Designing a minibinder for a VapC family toxin

The target is a type II toxin-antitoxin system VapC family toxin from Bacteroidota.

Target sequence: MILLDTNILIEIIRKNGEIIRKCDDLGTSNLAISSITRYEFLLGSRDKKSFTDNLRFVGKFQTIPINEEIDMVFSHLCEKYALSHRPSIPDILIAATVLHHAYLLYTLNTRDFRFIPDIQFVI

Starting binder: GDKELEEFRSFLRSALKDEGKSAVQLFSEAFNYYVEVSKNSDKTEEYADAMWDFRQELHRSRSR

In silico complex, binder last:
Amino acid sequence: MILLDTNILIEIIRKNGEIIRKCDDLGTSNLAISSITRYEFLLGSRDKKSFTDNLRFVGKFQTIPINEEIDMVFSHLCEKYALSHRPSIPDILIAATVLHHAYLLYTLNTRDFRFIPDIQFVI
Amino acid sequence: GDKELEEFRSFLRSALKDEGKSAVQLFSEAFNYYVEVSKNSDKTEEYADAMWDFRQELHRSRSR
Repeated sequence: MILLDTNILIEIIRKNGEIIRKCDDLGTSNLAISSITRYEFLLGSRDKKSFTDNLRFVGKFQTIPINEEIDMVFSHLCEKYALSHRPSIPDILIAATVLHHAYLLYTLNTRDFRFIPDIQFVI
Repeated sequence: GDKELEEFRSFLRSALKDEGKSAVQLFSEAFNYYVEVSKNSDKTEEYADAMWDFRQELHRSRSR
């Protein structure tokens, strides 16, 4: 499984041909989003029309829930990196999810995650 | 039907009163219900409208 972050979803709705082609090459059945990414993306909708379109769009992806095991990994990562790197809560939840499940991460901002060891990125 | 839509609206109203769950958790549950009830409905726009109102209300009540 490949976990997409919010930036990838944004580029897909902006019709970025490079990102869309990459997702097609990876196989749409291999793509998933975290429940936190789904929430952020829908919360970020600017009006009712875009929200309605975004509901249909994100409903096509498998959603990975944040379970107790992922929450424990998240807490560990926060204890280790919160002061040194001040990462965003959603980014750490995404990192905990990919580390727990051994997923690949597809993001435009790999530099925001590189300080966390063992994250495997889509290149 | 109108009955299923009203049941969904009632669920959303009850969820807004649930102080034991986070906004992320409540929205996730509402979204999962939305997917199930809207997939075979001719009232897809009405379900989306209800989700929009829920998002606005949930964000306002939990952002403090």

Every structure and every change in binding described here is a computer prediction, with nothing measured in the lab.

1. Q: F27, on the binder's second helix, rests against the target's Y39, L42 and F51. What does F27M do? A: The mutation is predicted to be tolerated, with no real gain, so the starting sequence remains the working design. Methionine keeps Y39 and L42 but loses F51. Elsewhere, binder A23 meets Y39, and binder N32 loses its hydrogen bond to target R38. A flexible hydrophobic chain seems an adequate substitute for the ring.

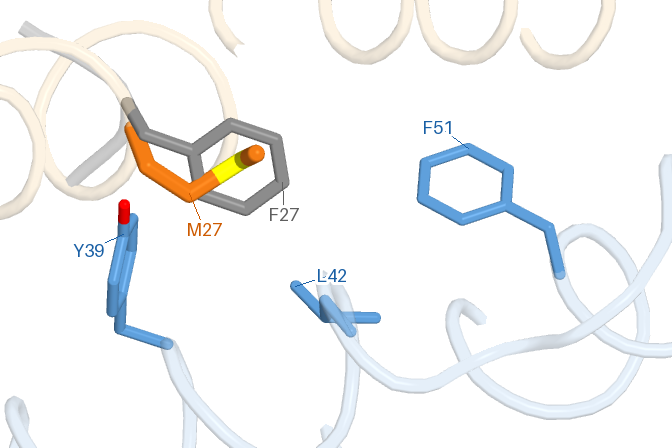
F27M beside target Y39, L42 and F51, with the old side chain in gray, the new one in orange and the target's residues in blue. The close-ups each come from a single predicted structure, whose polar contacts are dashed; a bond that most other predictions lack is treated as absent in the text.

2. Q: One turn along that helix, F31 lies against target R38, L42, L55, V58 and G59. How does F31Y fare? A: It is computed to be favorable and enters the working design. Tyrosine keeps the contacts with R38, L42, L55 and V58, and forms hydrogen bonds to the target backbone at L55 and G59. The added hydroxyl probably finds polar partners while the ring continues to cover a hydrophobic surface.

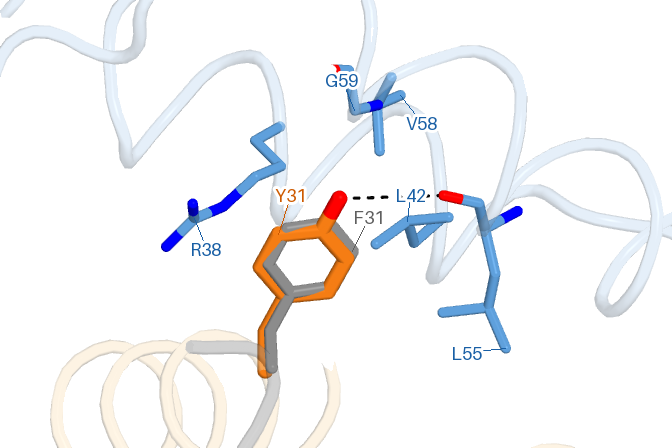
F31Y with target R38, L42, L55, V58 and G59.

3. Q: Binder Y34, also on the second helix, leans on target L55. What happens when Y34F removes its hydroxyl? A: The change is predicted to be neutral, and Y34 stays. Phenylalanine touches L55 too, which suggests that this contact comes from the ring and owes little to the hydroxyl.

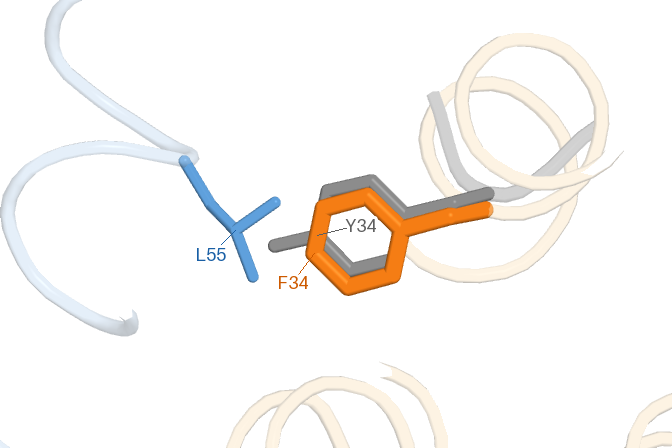
Y34F next to target L55.

4. Q: Binder F27 contacts target Y39, L42 and F51, while its neighbor S28 hydrogen-bonds to target R38. What comes of combining F27M with S28D? A: The pair is predicted to be advantageous, and both mutations are carried forward. D28 forms a salt bridge with R38 and a hydrogen bond with target S35. M27 again gives up F51, while binder A23 picks up Y39 and binder V24 picks up S35. Since F27M alone made little difference earlier, the likelier source of the gain is the negative charge placed beside the arginine.

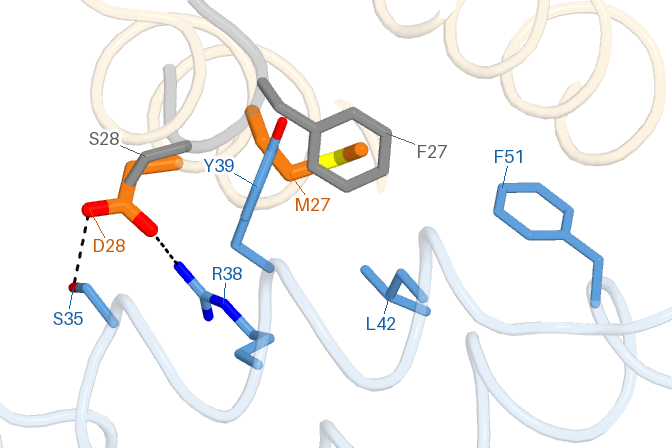
F27M and S28D with target S35, R38, Y39, L42 and F51.

5. Q: Binder A23 touches target Y39, and M51, on the third helix, sits against target F51 and L55. How do A23M and M51I perform together? A: This variant is computed to be strongly unfavorable and is dropped. M23 only grazes Y39, and I51 keeps F51 but loses L55. Some contacts appear elsewhere, including a salt bridge from binder D53 to target K48, but V24 and D28 lose target S35, and M27 loses target L42. A longer chain at 23 or a branch near the backbone at 51 may disturb the fit, though the two effects cannot be separated.

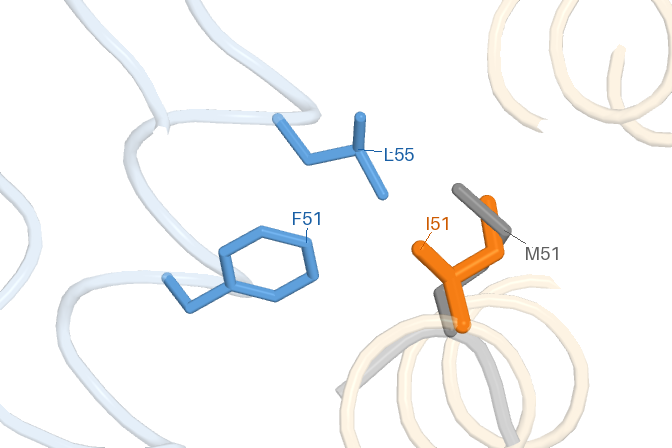
M51I beside target F51 and L55.

6. Q: On the binder's third helix, D49 lies against target K48 and forms a salt bridge with it. What is the effect of D49A? A: Alanine is predicted to be tolerated, and the working design keeps D49. The salt bridge disappears, leaving only a faint contact with K48. This charge pair seems to add little, perhaps because water competes well for both partners.

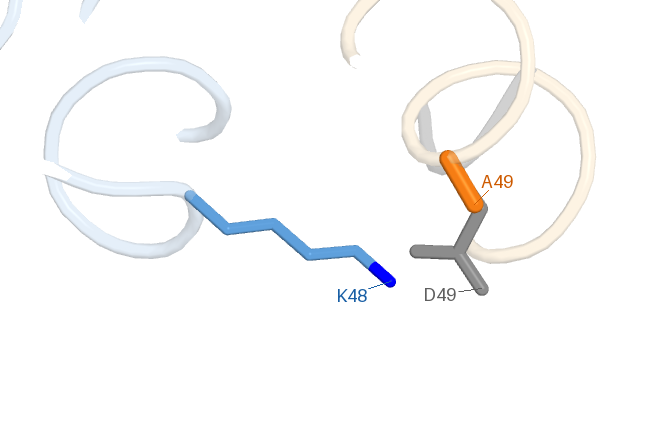
D49A next to target K48.

7. Q: Binder V35, on the second helix, has no consistent contact with the target. What does the longer, polar side chain of V35Q do? A: Binding is computed to be essentially unchanged, so valine stays. Glutamine just brushes target G59, probably too lightly to matter.

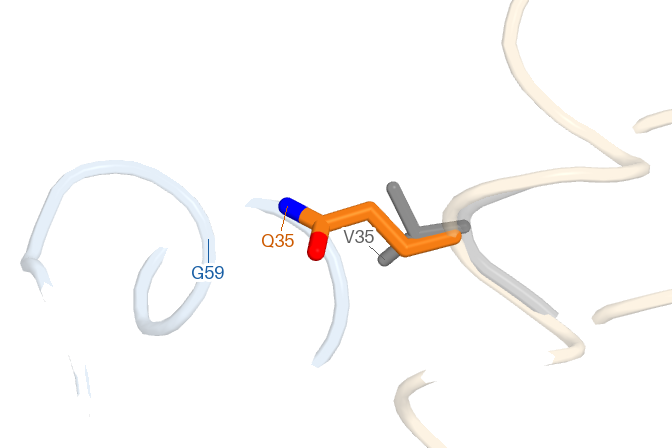
V35Q near target G59.

8. Q: Binder R55, on the third helix, hydrogen-bonds to the target backbone at L43 and S45 and contacts L43 and F51. How does R55L turn out? A: This mutation is computed to be favorable, and it joins the working design. The hydrogen bonds go, but the leucine nestles among target Y39, L42, L43 and F51. Binder M27 loses L42, and binder D49 loses its contact and salt bridge with K48. The surroundings are largely hydrophobic, so a nonpolar side chain likely suits them better than a charged group that is costly to take out of water.

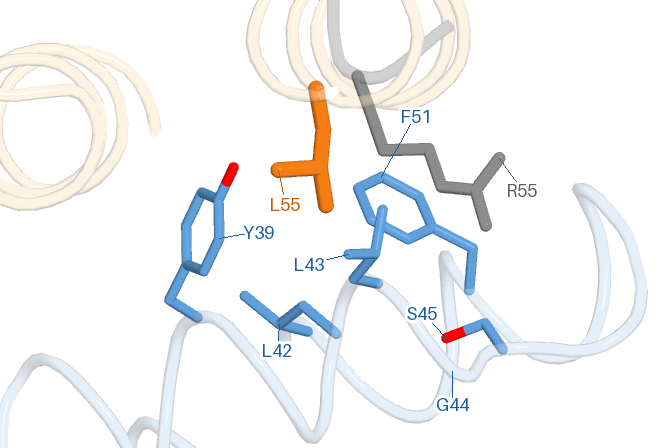
R55L with target Y39, L42, L43, G44, S45 and F51.

9. Q: Binder M51 contacts target F51 and L55, and in the current model binder D53 forms a salt bridge with target K48. What follows from M51L with D53S? A: Together they are predicted to be tolerated, and neither is adopted. L51 retains both of methionine's partners, while S53 has no lasting target contact. Binder Y31 also loses its hydrogen bond to target L55. Leucine appears to be a workable replacement at 51, and pairing with K48 again looks dispensable.

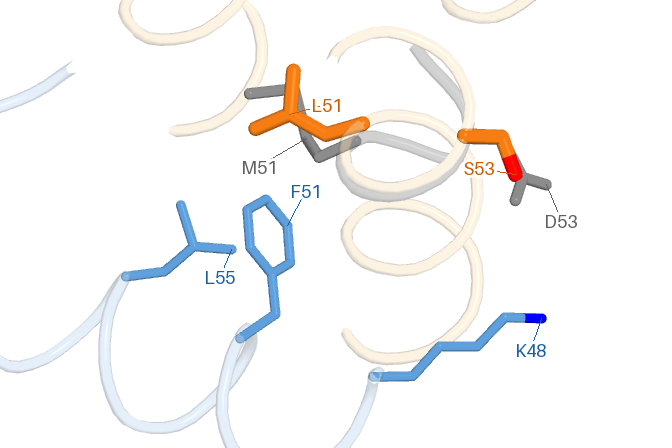
M51L and D53S with target K48, F51 and L55.

10. Q: W52, on the binder's third helix, spans the target's loop residues S45 and D47 and the helical K48 and F51. What does W52V do? A: The smaller residue is predicted to be damaging, so tryptophan stays. Valine reaches only F51. Binder D49 regains its salt bridge with K48, but that does not offset the loss. The broad indole ring probably covers a stretch of surface that a short side chain cannot.

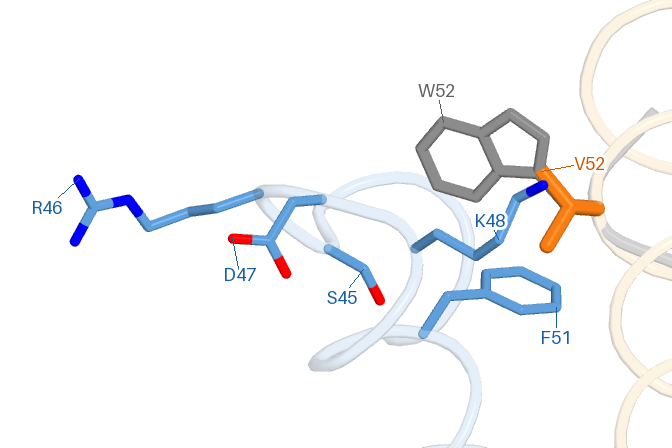
W52V with target S45, R46, D47, K48 and F51.

11. Q: Binder Y34 and M51 both touch target L55, and M51 also touches target F51. How does the combination of Y34L and M51W fare? A: It is computed to be highly unfavorable and is set aside. L34 still meets target L55, but W51 contacts L42 and F51 and loses L55. Binder Y31 loses target V58 along with its hydrogen bonds to L55 and G59. The bulky tryptophan may crowd this region, although losing the ring at 34 could also contribute.

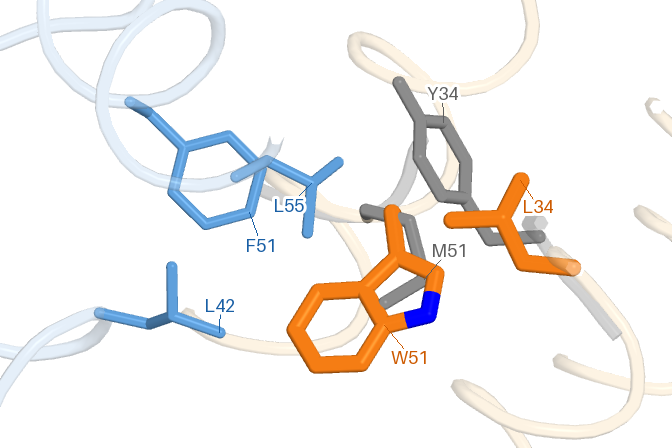
M51W and Y34L with target L42, F51 and L55.

12. Q: Binder M27 now contacts only target Y39. What happens when M27F restores the original residue? A: The reversal is predicted to be neutral, and M27 remains. Phenylalanine touches Y39 and L42, while binder Y31 loses its hydrogen bonds to the target backbone and binder M51 loses target L55. Gains and losses may cancel, but the result cautions against treating the Y31 hydrogen bonds as essential. It also supports S28D as the useful mutation in variant 4.

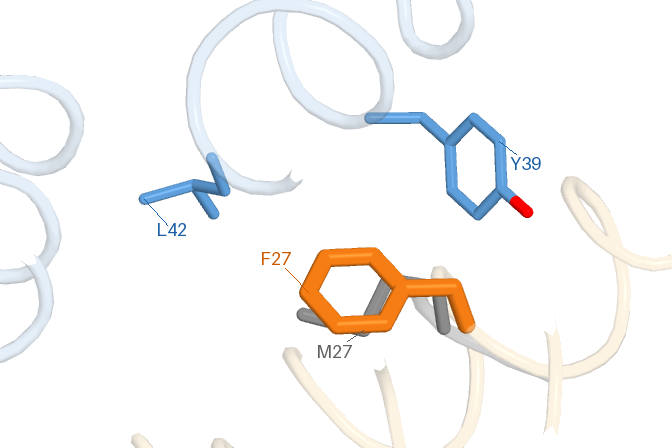
M27F beside target Y39 and L42.

13. Q: L58, on the binder's third helix, makes only glancing contact with target Y39. What does L58A change? A: Trimming this side chain is predicted to be tolerated, and the working design is unchanged. Alanine has no regular contact with the target, so the leucine was probably contributing little to the interface.

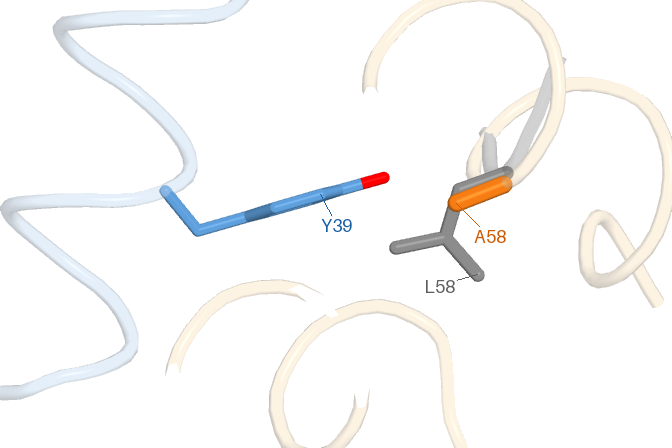
L58A near target Y39.

14. Q: On the second helix, binder V24 rests against target S35 and Y39, while binder L58 grazes Y39. What is the result of V24K with L58G? A: The variant is predicted to be severely damaging and is not kept. K24 retains S35 and Y39, adds target I36 and hydrogen-bonds to S35, while G58 stays clear of the target. Binder M27 and D49 regain contacts with L42 and K48, but D28 loses its hydrogen bond to S35 and Y31 loses its bonds to the target backbone. Lysine may compete with D28 for S35, and glycine tends to destabilize helices. The tolerance of alanine at 58 does not clear glycine, so either mutation could be responsible.

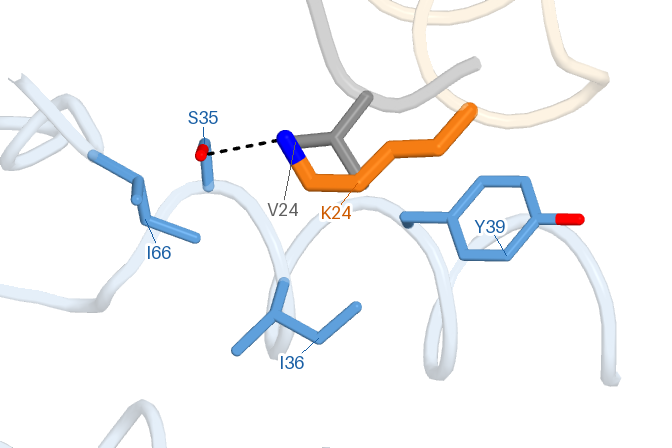
V24K with target S35, I36, Y39 and I66.

15. Q: Binder D28 forms a hydrogen bond with target S35 and a salt bridge with target R38. How does D28I fare? A: Isoleucine is computed to be strongly unfavorable, and aspartate stays. I28 touches S35 but can make neither polar interaction. Nearby, binder A23 loses Y39 and V24 loses S35, and Y31 loses its hydrogen bond to target L55. This site appears to need a polar partner, consistent with serine being workable and aspartate better.

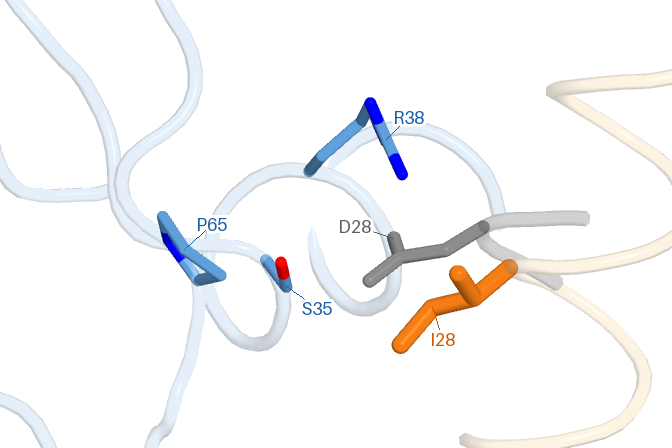
D28I with target S35, R38 and P65.

16. Q: Binder W52 covers target S45, D47, K48 and F51. Farther along the third helix, H59 hydrogen-bonds to target Y39 and touches L43. What do W52A and H59L do together? A: A heavily damaging effect is predicted, and both are discarded. A52 keeps K48 and F51 but loses the loop residues, and L59 keeps L43 but loses the hydrogen bond. Given the result for W52V, removing tryptophan probably explains part of the drop. The share due to H59L is unknown.

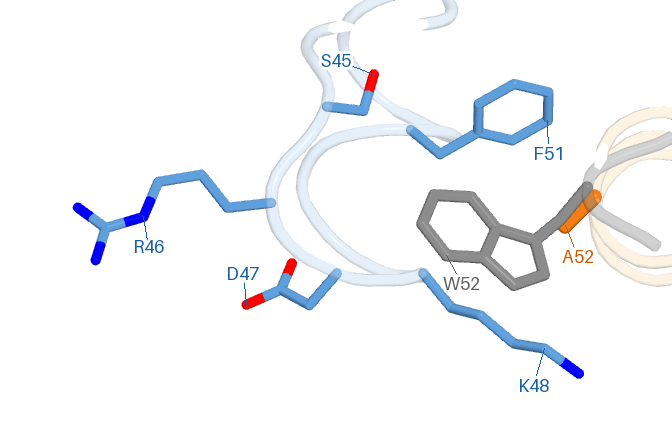
W52A with target S45, R46, D47, K48 and F51.

The best design overall is the one reached in variant 8, carrying F27M, S28D, F31Y and R55L. It is predicted to bind far better than the starting sequence, and its interface is modelled with confidence.

Final binder: GDKELEEFRSFLRSALKDEGKSAVQLMDEAYNYYVEVSKNSDKTEEYADAMWDFLQELHRSRSR

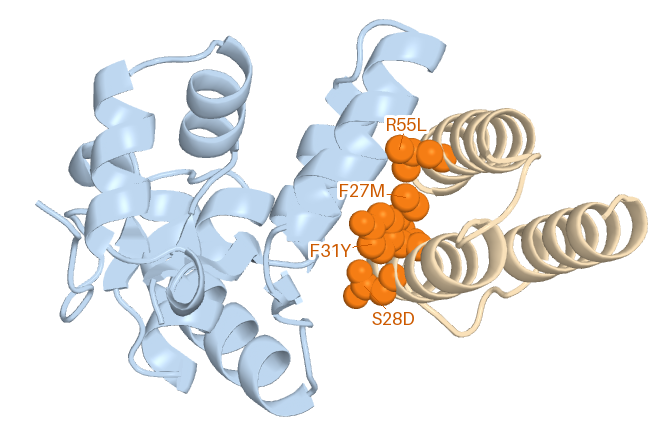
The whole final complex, with the target in pale blue, the binder in pale orange and the side chains that differ from the start as orange spheres.

For this target, the predictions favor an interface carried by binder positions 28 and 31 on the second helix and 52 and 55 on the third. Position 28 does best with aspartate, facing target R38 and S35. Position 31 prefers tyrosine to phenylalanine, with its ring against target R38, L55 and V58 and its hydroxyl in reach of the backbone. Position 52 favors a large aromatic side chain, tryptophan, across target S45, D47, K48 and F51. Position 55 prefers leucine to arginine in the hydrophobic patch of target Y39, L42, L43 and F51.

Around that core, the models accept methionine or phenylalanine at binder position 27, either tyrosine or phenylalanine at 34, and methionine or leucine at 51. Positions 35 and 58 and the individual salt bridges to target K48 seem to matter little. The predictions argue most directly against isoleucine at 28 and a small side chain at 52. They also advise caution with methionine at 23, lysine at 24, leucine at 34 or 59, isoleucine or tryptophan at 51, and glycine at 58, although each of these fared poorly only as part of a pair.